# An antibody Fv against a WYL domain-containing protein

Target, a WYL domain-containing protein from Coriobacteriales, possibly a single domain of it: MRGLVAEEVECRRPWRFEIEFDEGKAAPHGTTADELYDRVGAFVEPYGNVRVARGTWQVCEGADEFRAQPVALARLVRERWVMQSVRAITYCEDGVEGDYLDVVRRVSPRLICD

Starting antibody Fv: VH: DVQLQESGPSLVKPSQTLSLTCSVTGDIVTNGPNSWIRKFPGNRLEYMGYVTYSGFIVYNPSLKSRISITRDTSKNQYYLDLNSVTTEDTATYYCANSHKDYWGQGTLVTVSA VL: DIVLTQSPATLSVTPGNSVSLSCRASQSDLMLIHWYQQKSHESPRLLIKYYVIRASGIPSRFSGSGSGTDFTLSINSVETEDFGMYFCQQQSDGSITFGGGTKLEIK

Predicted structure:
């Protein structure tokens, strides 16, 4: 629910996350949002995810959703190139939506870039 | 309402296979992940393993040589088989979907000669 | 594998007072921490997932915190229904383990 437009969205059964990059934050680091989305894909797809939209990855058929989603996200946000340009990260687990940047802000605030 | 219910023997002899069934109602078993967790005397918990919604299975490495978790989508059930039990396997066994906070009531299994 | 050490083993408290329950991991890995409550003769109940997120229906007097290897469950103004066992659980790549638990009891 948090970090997105305030409409309640029913998540599909496969666990998924959506990440959104800010072009204004990406440009000073010499990159574009499209390049960042491709790089996210290279990072999270080996954990058992497939890209289903420009900034959205969901668990593959037959994959371990705990590894693919929460473990992969916990590792992804430790990547400086992610946090330098990210605007939002939203996860959906069985119809429950959450704001993952809020989790990072509360647990590991040193990872947050202004 | 989602309900999980364990069923199986309450007494098993050492060296036998412990077989438990989890029956799921109010949801489909493929909306996993579906877990087996046990509580030993003395209140220690152990996560035994789980089967994901798509059928991938993860086992606790300490049990990997003895454990099997399977499911039957037509019966809306999933199962635990634990081979070669000893008295140290005496515990209350729970089936659970822990990420949705659904738990069975637990079933005490005593392993005794 | 990752060992979670919970302390104290038993914590006695007068209702209305606040407490903190400790969970320490044996290694600093990228792991997810969850907290569960289990009262006598009941199944476990999820309190906190992902370090800090209260599960549905959990009162705001429960909160999680910590990072690295040191994690804490805080209960502000303990109520009589809060007495029981509290477990932390880690989840990392290929590993899920529970701590040994803390018994919260009336003083």
């Amino acid at each position: 629910m948090r970090g997105l437009v305030a409409e309640e969205v029913e998540c599909r059964r496969p666990w998924r996350f959506e990440i959104e990059f800010d072009e204004g934050k990406a440009a000073p680091h010499g990159t574009t949002a499209d390049e960042l989305y491709d790089r996210v894909g290279a990072f999270v797809e080996p954990y058992g995810n497939v890209r289903v939209a420009r900034g959205t990855w969901q668990v593959c058929e037959g994959a371990d959703e705990f590894r693919a989603q929460p473990v992969a996200l916990a590792r992804l946000v430790r990547e400086r190139w992610v946090m330098q340009s990210v605007r939002a990260i939203t996860y959906c687990e069985d119809g429950v939506e959450g704001d993952y940047l809020d989790v990072v802000r509360r647990v590991s605030p040193r990872l947050i870039c202004d | 309402d989602v309900q999980l219910q364990e069923s199986g023997p309450s007494l098993v002899k050492p060296s036998q296979t412990l077989s438990l069934t989890c029956s799921v109602t109010g949801d489909i078993v493929t909306n996993g992940p579906n877990s087996w967790i046990r509580k030993f005397p003395g209140n220690r918990l152990e996560y035994m393993g789980y089967v994901t919604y798509s059928g991938f299975i993860v086992y606790n490495p300490s049990l990997k040589s003895r454990i099997s978790i399977t499911r039957d989508t037509s019966k809306n059930q999933y199962y635990l088989d634990l081979n070669s039990v000893t008295t140290e396997d005496t515990a209350t066994y729970y089936c659970a979907n822990s990420h949705k906070d659904y738990w069975g009531q637990g079933t005490l299994v005593t392993v005794s000669a | 594998d990752i060992v979670l050490t919970q302390s104290p083993a038993t914590l006695s408290v007068t209702p209305g007072n606040s407490v903190s329950l400790s969970c320490r991991a044996s290694q600093s890995d990228l792991m997810l921490i969850h907290w569960y409550q289990q009262k006598s003769h009941e199944s476990p109940r999820l309190l906190i997932k992902y370090y800090v997120i209260r599960a549905s229906g959990i009162p705001s007097r429960f909160s999680g915190s910590g990072s690295g290897t040191d994690f804490t469950l805080s209960i502000n103004s303990v109520e009589t229904e809060d007495f029981g066992m509290y477990f932390c659980q880690q989840q990392s790549d290929g590993s899920i383990t529970f701590g040994g638990g803390t018994k919260l009891e009336i003083k």

The site centres on a helix bearing Phe66, Pro70, Val71 and a run of arginines. Around it lie loops carrying Arg13, Trp15, Asp64 and Asp94, a strand with Tyr91 and Glu93, and a helical patch near Val103. Unprefixed residues belong to the target. H: and L: mark the antibody's heavy and light chains, each numbered sequentially.

Nothing here is measured: the structures are predicted, and each ranking reflects a computed assessment of the interface.

## Around Phe66 and the edges of the site

Round 1 makes the substitution L:Gln91Asn in CDR-L3, where the glutamine rests against Phe66. The variant ranks lower than the start. Asparagine, one methylene shorter, only grazes the ring, so reduced reach may be the cost in this setting.

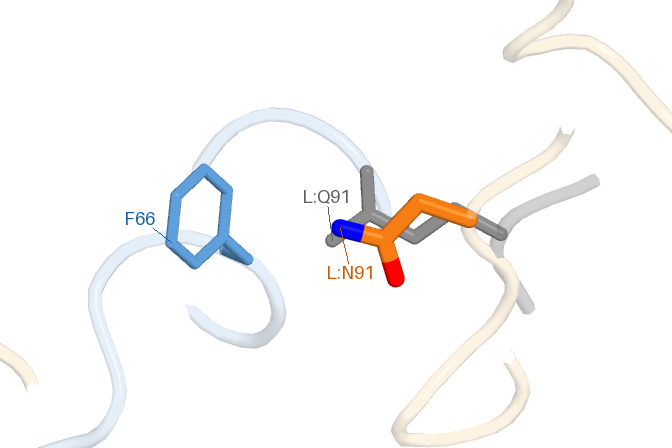
L:Gln91Asn beside Phe66, with the old side chain in gray, the new one in orange and the target in blue. Only one of the repeated predictions is pictured each time, with dashes for its possible hydrogen bonds; the description keeps to bonds found in a majority of the models.

Round 2 pairs H:Asn31Ser in CDR-H1 with H:Lys100Arg in CDR-H3. The asparagine lies against Arg13 and hydrogen-bonds to it, while the lysine contacts Asp94. The ranking holds level. Both replacements make only glancing contacts, but H:Ser98 gains a hydrogen bond to Asp94, perhaps offsetting the losses.

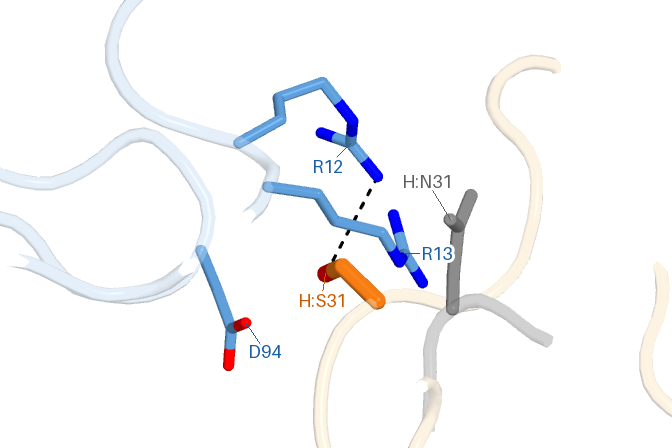
H:Asn31Ser with Arg12, Arg13 and Asp94.

Round 3 tries L:Met31Leu at a CDR-L1 position with no steady hold on the target. This too ranks about the same. Leucine is equally detached, which probably makes the exchange unimportant, although H:Ser54 loses its hydrogen bond to the Gly62 backbone. The starting design remains the running best.

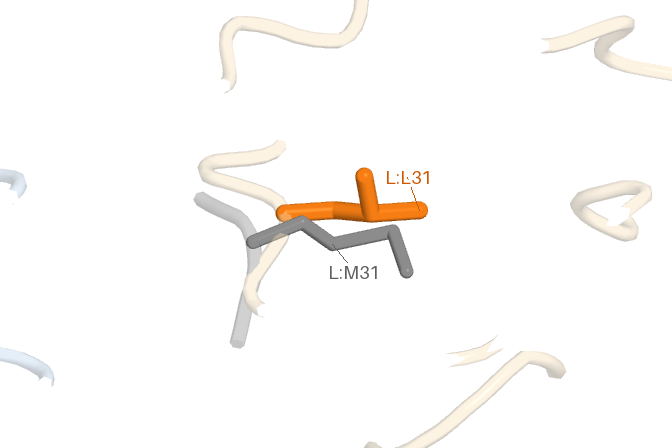
L:Met31Leu, with no target residue close enough to show.

## The stretch from Gly62 to Glu65 and the Tyr91 strand

Round 4 introduces H:Tyr53Thr in CDR-H2, replacing a ring that merely brushes Arg13 and Glu65. The design ranks higher and becomes the running best. Threonine hydrogen-bonds to Glu65 through both side chain and backbone, suggesting that a compact hydroxyl suits this carboxylate better than a bulky phenol. H:Pro33 also meets Trp15, H:Val58 meets Asp64 and H:Ser98 bonds to Asp94, while H:Thr52 and H:Ser54 shed some contacts.

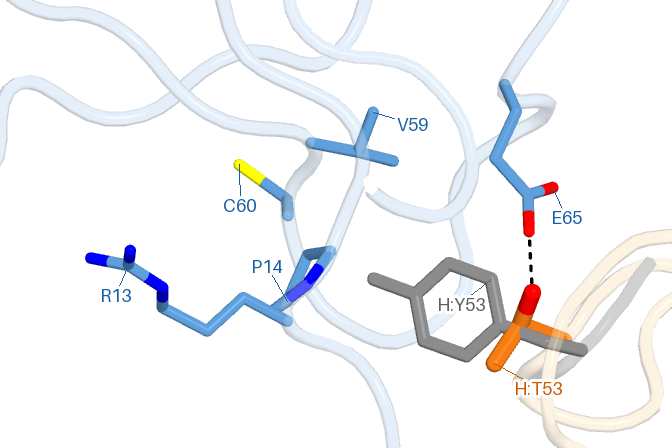
H:Tyr53Thr with Glu65 and nearby Arg13, Pro14, Val59 and Cys60.

Round 5 combines H:Phe56Leu in CDR-H2 with L:Ile53Val in CDR-L2. By now the phenylalanine only skims Gly62, whereas the isoleucine sits against Val103. The pair ranks higher, and both substitutions are carried forward. H:Leu56 settles against Asp64 as H:Val58 leaves it, and L:Val53 keeps only faint contact with Tyr91 and Val103. Leucine may fit the loop better, but neither change is tested alone.

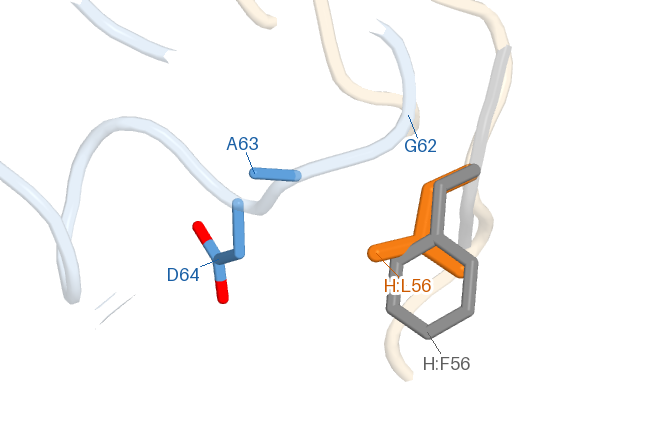
H:Phe56Leu beside Gly62, Ala63 and Asp64.

In round 6, H:Ser98Asn accompanies L:Tyr50Leu. The serine hydrogen-bonds to Asp94, and the CDR-L2 tyrosine covers Pro70, Tyr91 and Glu93 while hydrogen-bonding to that glutamate. The result ranks lower. Asparagine finds no steady partner, leucine retains only Tyr91, and contacts shift in CDR-L1. Either lost hydrogen bond, or the missing aromatic surface, could be responsible.

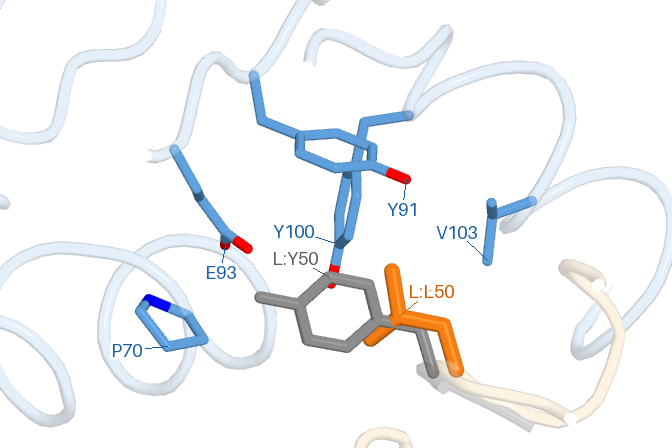
L:Tyr50Leu with Pro70, Tyr91, Glu93, Tyr100 and Val103.

Round 7 brings H:Gly32Tyr together with H:Ser54Asp. The glycine is in slight contact with Glu65 and Asp94, and the serine bonds to the Gly62 backbone. This design also ranks lower. Aspartate keeps that bond, adds a salt bridge to Arg13 and lies against Glu61 and Gly62. The tyrosine engages nothing steadily, and H:Ser98 loses Asp94. Bulk in place of glycine, or negative charge near Glu61, may outweigh the new bridge.

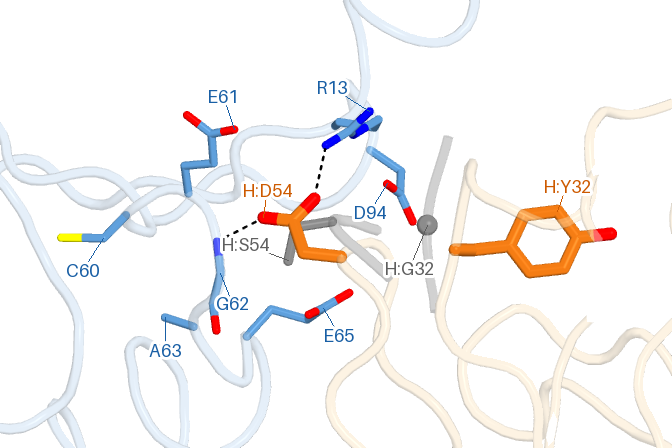
H:Ser54Asp and H:Gly32Tyr, with target residues including Arg13, Glu61, Gly62, Glu65 and Asp94.

Round 8 tests H:Thr52Ile, where the threonine rests on Asp64. It ranks lower than the running best. Isoleucine touches both Ala63 and Asp64, but H:Thr53 loses its backbone bond to Glu65, H:Leu56 leaves Asp64 and H:Pro33 leaves Trp15. Despite gains elsewhere, a purely nonpolar side chain seems to unsettle this acidic part of the interface.

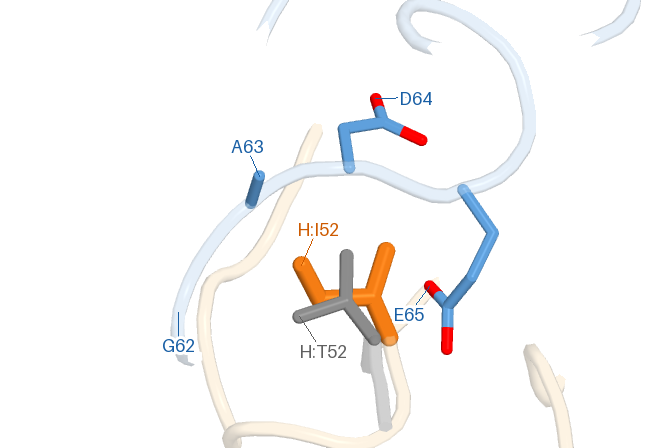
H:Thr52Ile alongside Gly62, Ala63, Asp64 and Glu65.

## The central helix and the Asp64 loop

Round 9 makes L:Leu32Met in CDR-L1, where leucine contacts Pro70 and Val71. The variant ranks higher and takes over as the running best. Methionine keeps only Pro70, but its neighbours rearrange: L:Met31 reaches Val71 and Ala74, and L:Asp29 forms a salt bridge with Arg78. L:Leu30 gives up its packing against Arg75 and Arg78, and L:Val52 its backbone bond to Arg106. The flexible, unbranched side chain may let the loop seat better along the helix.

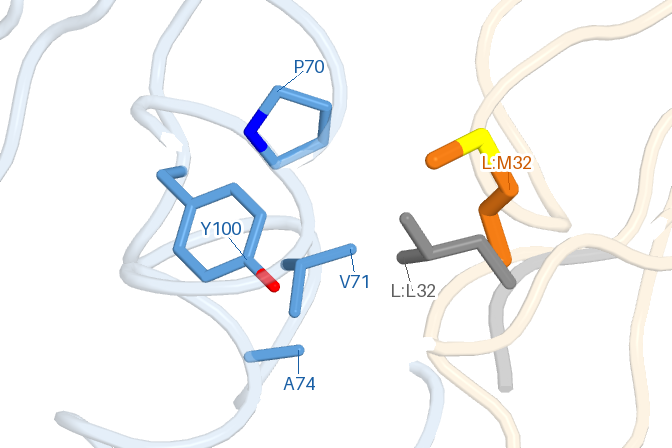
L:Leu32Met with Pro70, Val71, Ala74 and Tyr100.

Round 10 applies H:Thr52Ile to this new background, in which the threonine still lies on Asp64. This time the design ranks far lower. Isoleucine again contacts Ala63 and Asp64, H:Leu56 again loses Asp64, and the bond from H:Ser98 to Asp94 disappears. The repeat suggests a poor local fit, though the contacts do not clearly explain the larger drop.

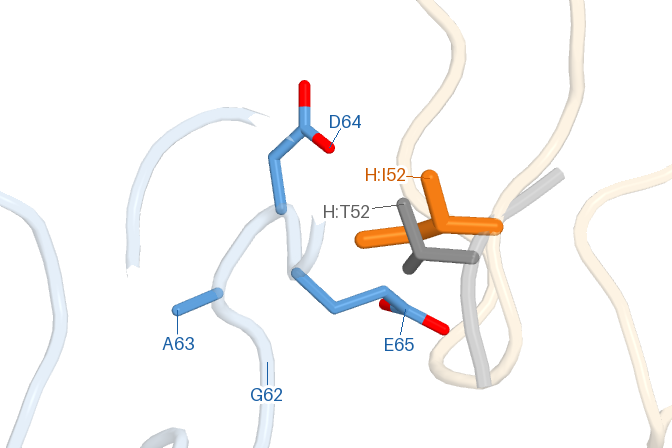
H:Thr52Ile facing the stretch from Gly62 to Glu65.

Round 11 joins L:Met31Leu and L:Gln91Asn. The methionine now lies along Val71, Ala74 and Arg75, and the glutamine against Phe66. The ranking is essentially unchanged, so neither is kept. Leucine preserves all three helix contacts, asparagine just brushes Phe66 and Val71, and L:Lys49 gains a salt bridge to Glu93. Set beside round 1, this suggests that the cost of shortening L:Gln91 depends on its surroundings.

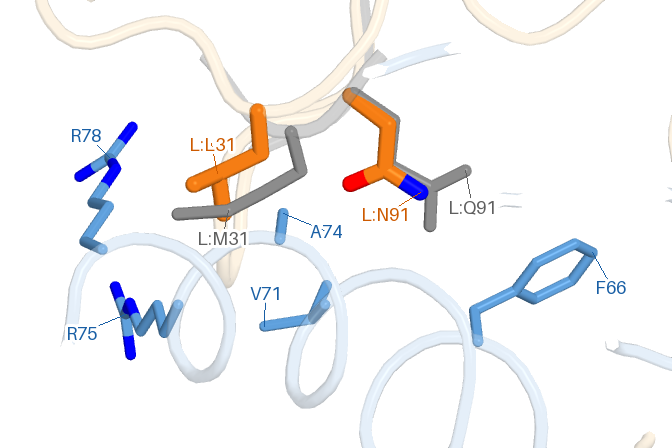
L:Met31Leu and L:Gln91Asn with Phe66, Val71, Ala74, Arg75 and Arg78.

Round 12 tries H:Thr52Val at the same contact with Asp64. It ranks lower. Valine lies against Asp64 and Glu65, while CDR-H1 loses contacts with Glu10 and Cys11. Because valine nearly matches threonine in shape, size alone is unlikely to explain the results here. The shared loss is the hydroxyl, which may suit the polar surroundings or support the loop, although it shows no direct hydrogen bond to the target.

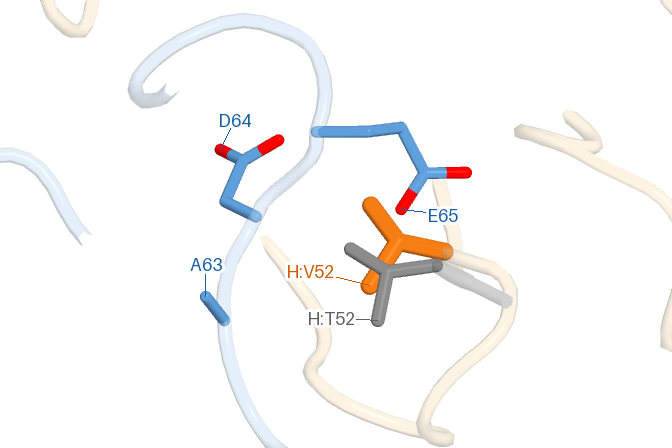
H:Thr52Val next to Ala63, Asp64 and Glu65.

## The Glu93 region and the rim

Round 13 makes H:His99Arg in CDR-H3. The histidine nestles against Trp15, Phe66 and Glu93 and hydrogen-bonds to the glutamate. The design ranks lower. Arginine lies against Asp94 and Val96 instead, giving up all those contacts without forming a salt bridge. A compact polar ring probably serves this mixed aromatic and acidic spot better than a long cation.

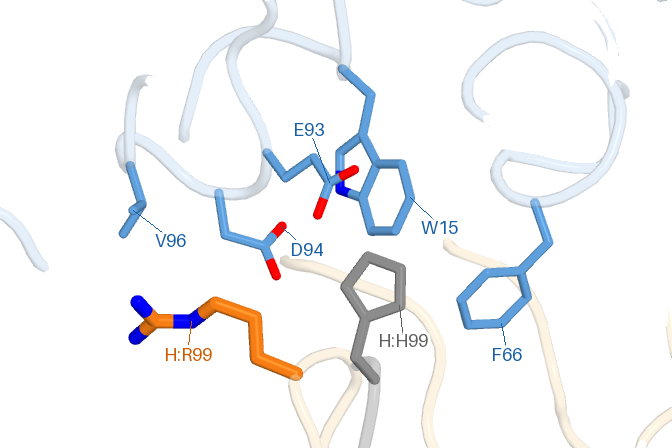
H:His99Arg with Trp15, Phe66, Glu93, Asp94 and Val96.

Round 14 couples H:Asp27Ile with L:Tyr50Ala. The CDR-H1 aspartate forms a salt bridge with Arg12, and the tyrosine spans Pro70, Tyr91, Glu93 and Val103, still bonded to Glu93. Together they rank far lower. Isoleucine has no steady contact, alanine scarcely reaches Val103, and CDR-H1 again loses its contacts with Glu10 and Cys11. Two likely anchors vanish at once, so their shares of the drop cannot be separated.

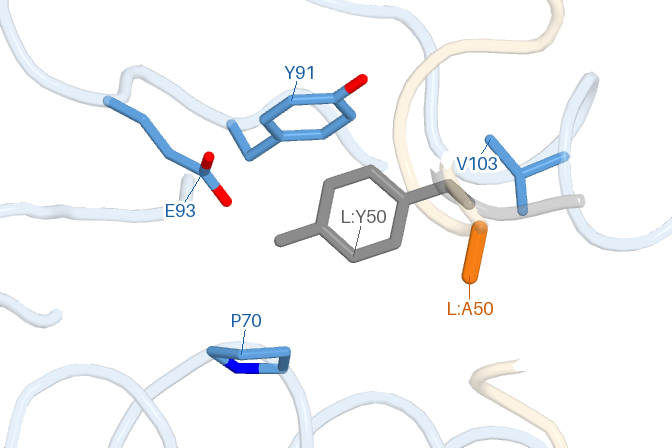
L:Tyr50Ala with Pro70, Tyr91, Glu93 and Val103.

Round 15 introduces L:Ala55Glu at a CDR-L2 position that makes no lasting target contact. The variant ranks level with the running best and is not adopted. Glutamate also stays clear of the target, which probably explains the indifference. Elsewhere, L:Lys49 bridges to Glu93 and L:Asp93 loses its packing against Arg67.

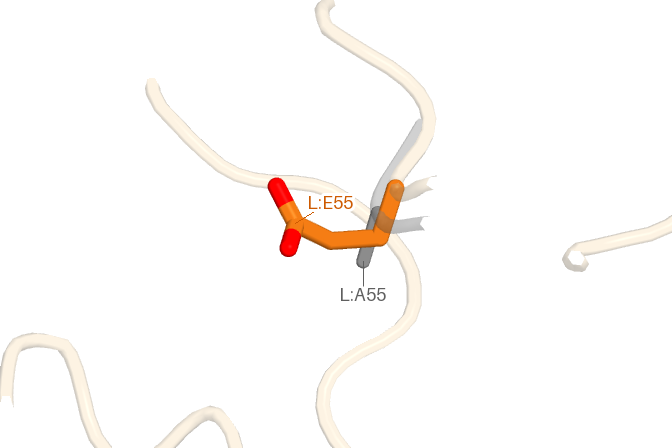
L:Ala55Glu, too far from the target for any of its residues to appear.

## What the target asks of a binder

The best design overall comes from round 9 and carries H:Tyr53Thr, H:Phe56Leu, L:Leu32Met and L:Ile53Val. It ranks far higher than the start and its interface is confidently predicted, though actual binding is untested.

Its sequence: VH: DVQLQESGPSLVKPSQTLSLTCSVTGDIVTNGPNSWIRKFPGNRLEYMGYVTTSGLIVYNPSLKSRISITRDTSKNQYYLDLNSVTTEDTATYYCANSHKDYWGQGTLVTVSA VL: DIVLTQSPATLSVTPGNSVSLSCRASQSDLMMIHWYQQKSHESPRLLIKYYVVRASGIPSRFSGSGSGTDFTLSINSVETEDFGMYFCQQQSDGSITFGGGTKLEIK

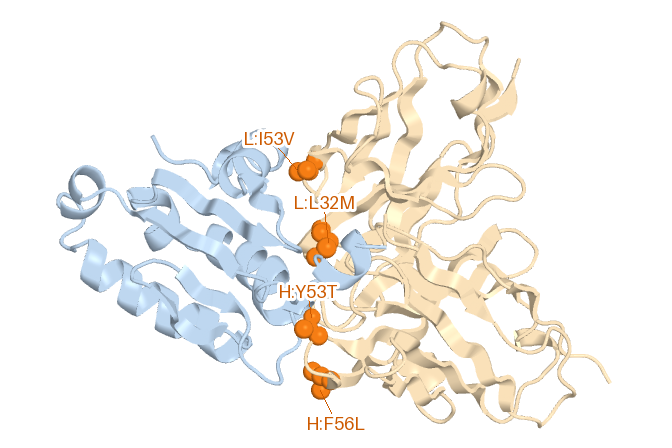
The final complex, with the target in pale blue, the binder in pale orange and the substituted side chains as orange spheres.

Against Asp64 and Glu65, the predictions favor small hydroxyl-bearing residues, H:Thr52 and H:Thr53, each supported by single substitutions. H:Tyr50 and H:Ser54 add hydrogen bonds in the model, and H:Leu56 adds packing. Between Trp15, Phe66 and Glu93 they favor the polar ring of H:His99, with H:Ser98 bonding to Asp94 nearby.

Along the central helix, they favor flexible L:Met32 over leucine at Pro70, while position L:31 appears to accept either. L:Gln91 is the safer choice beside Phe66. L:Tyr50 offers a broad ring and a bond to Glu93, and H:Asp27, L:Asp29 and L:Asp93 pair with the target's arginines, although none of these four is changed in isolation.

The predictions argue against isoleucine or valine at H:52 and arginine at H:99. On evidence from paired substitutions only, they also discourage shrinking L:Tyr50, removing the charge of H:Asp27, or combining bulk at H:32 with an acid at H:54. An extra contact or salt bridge does not ensure a higher rank, particularly when neighbouring residues lose their hold.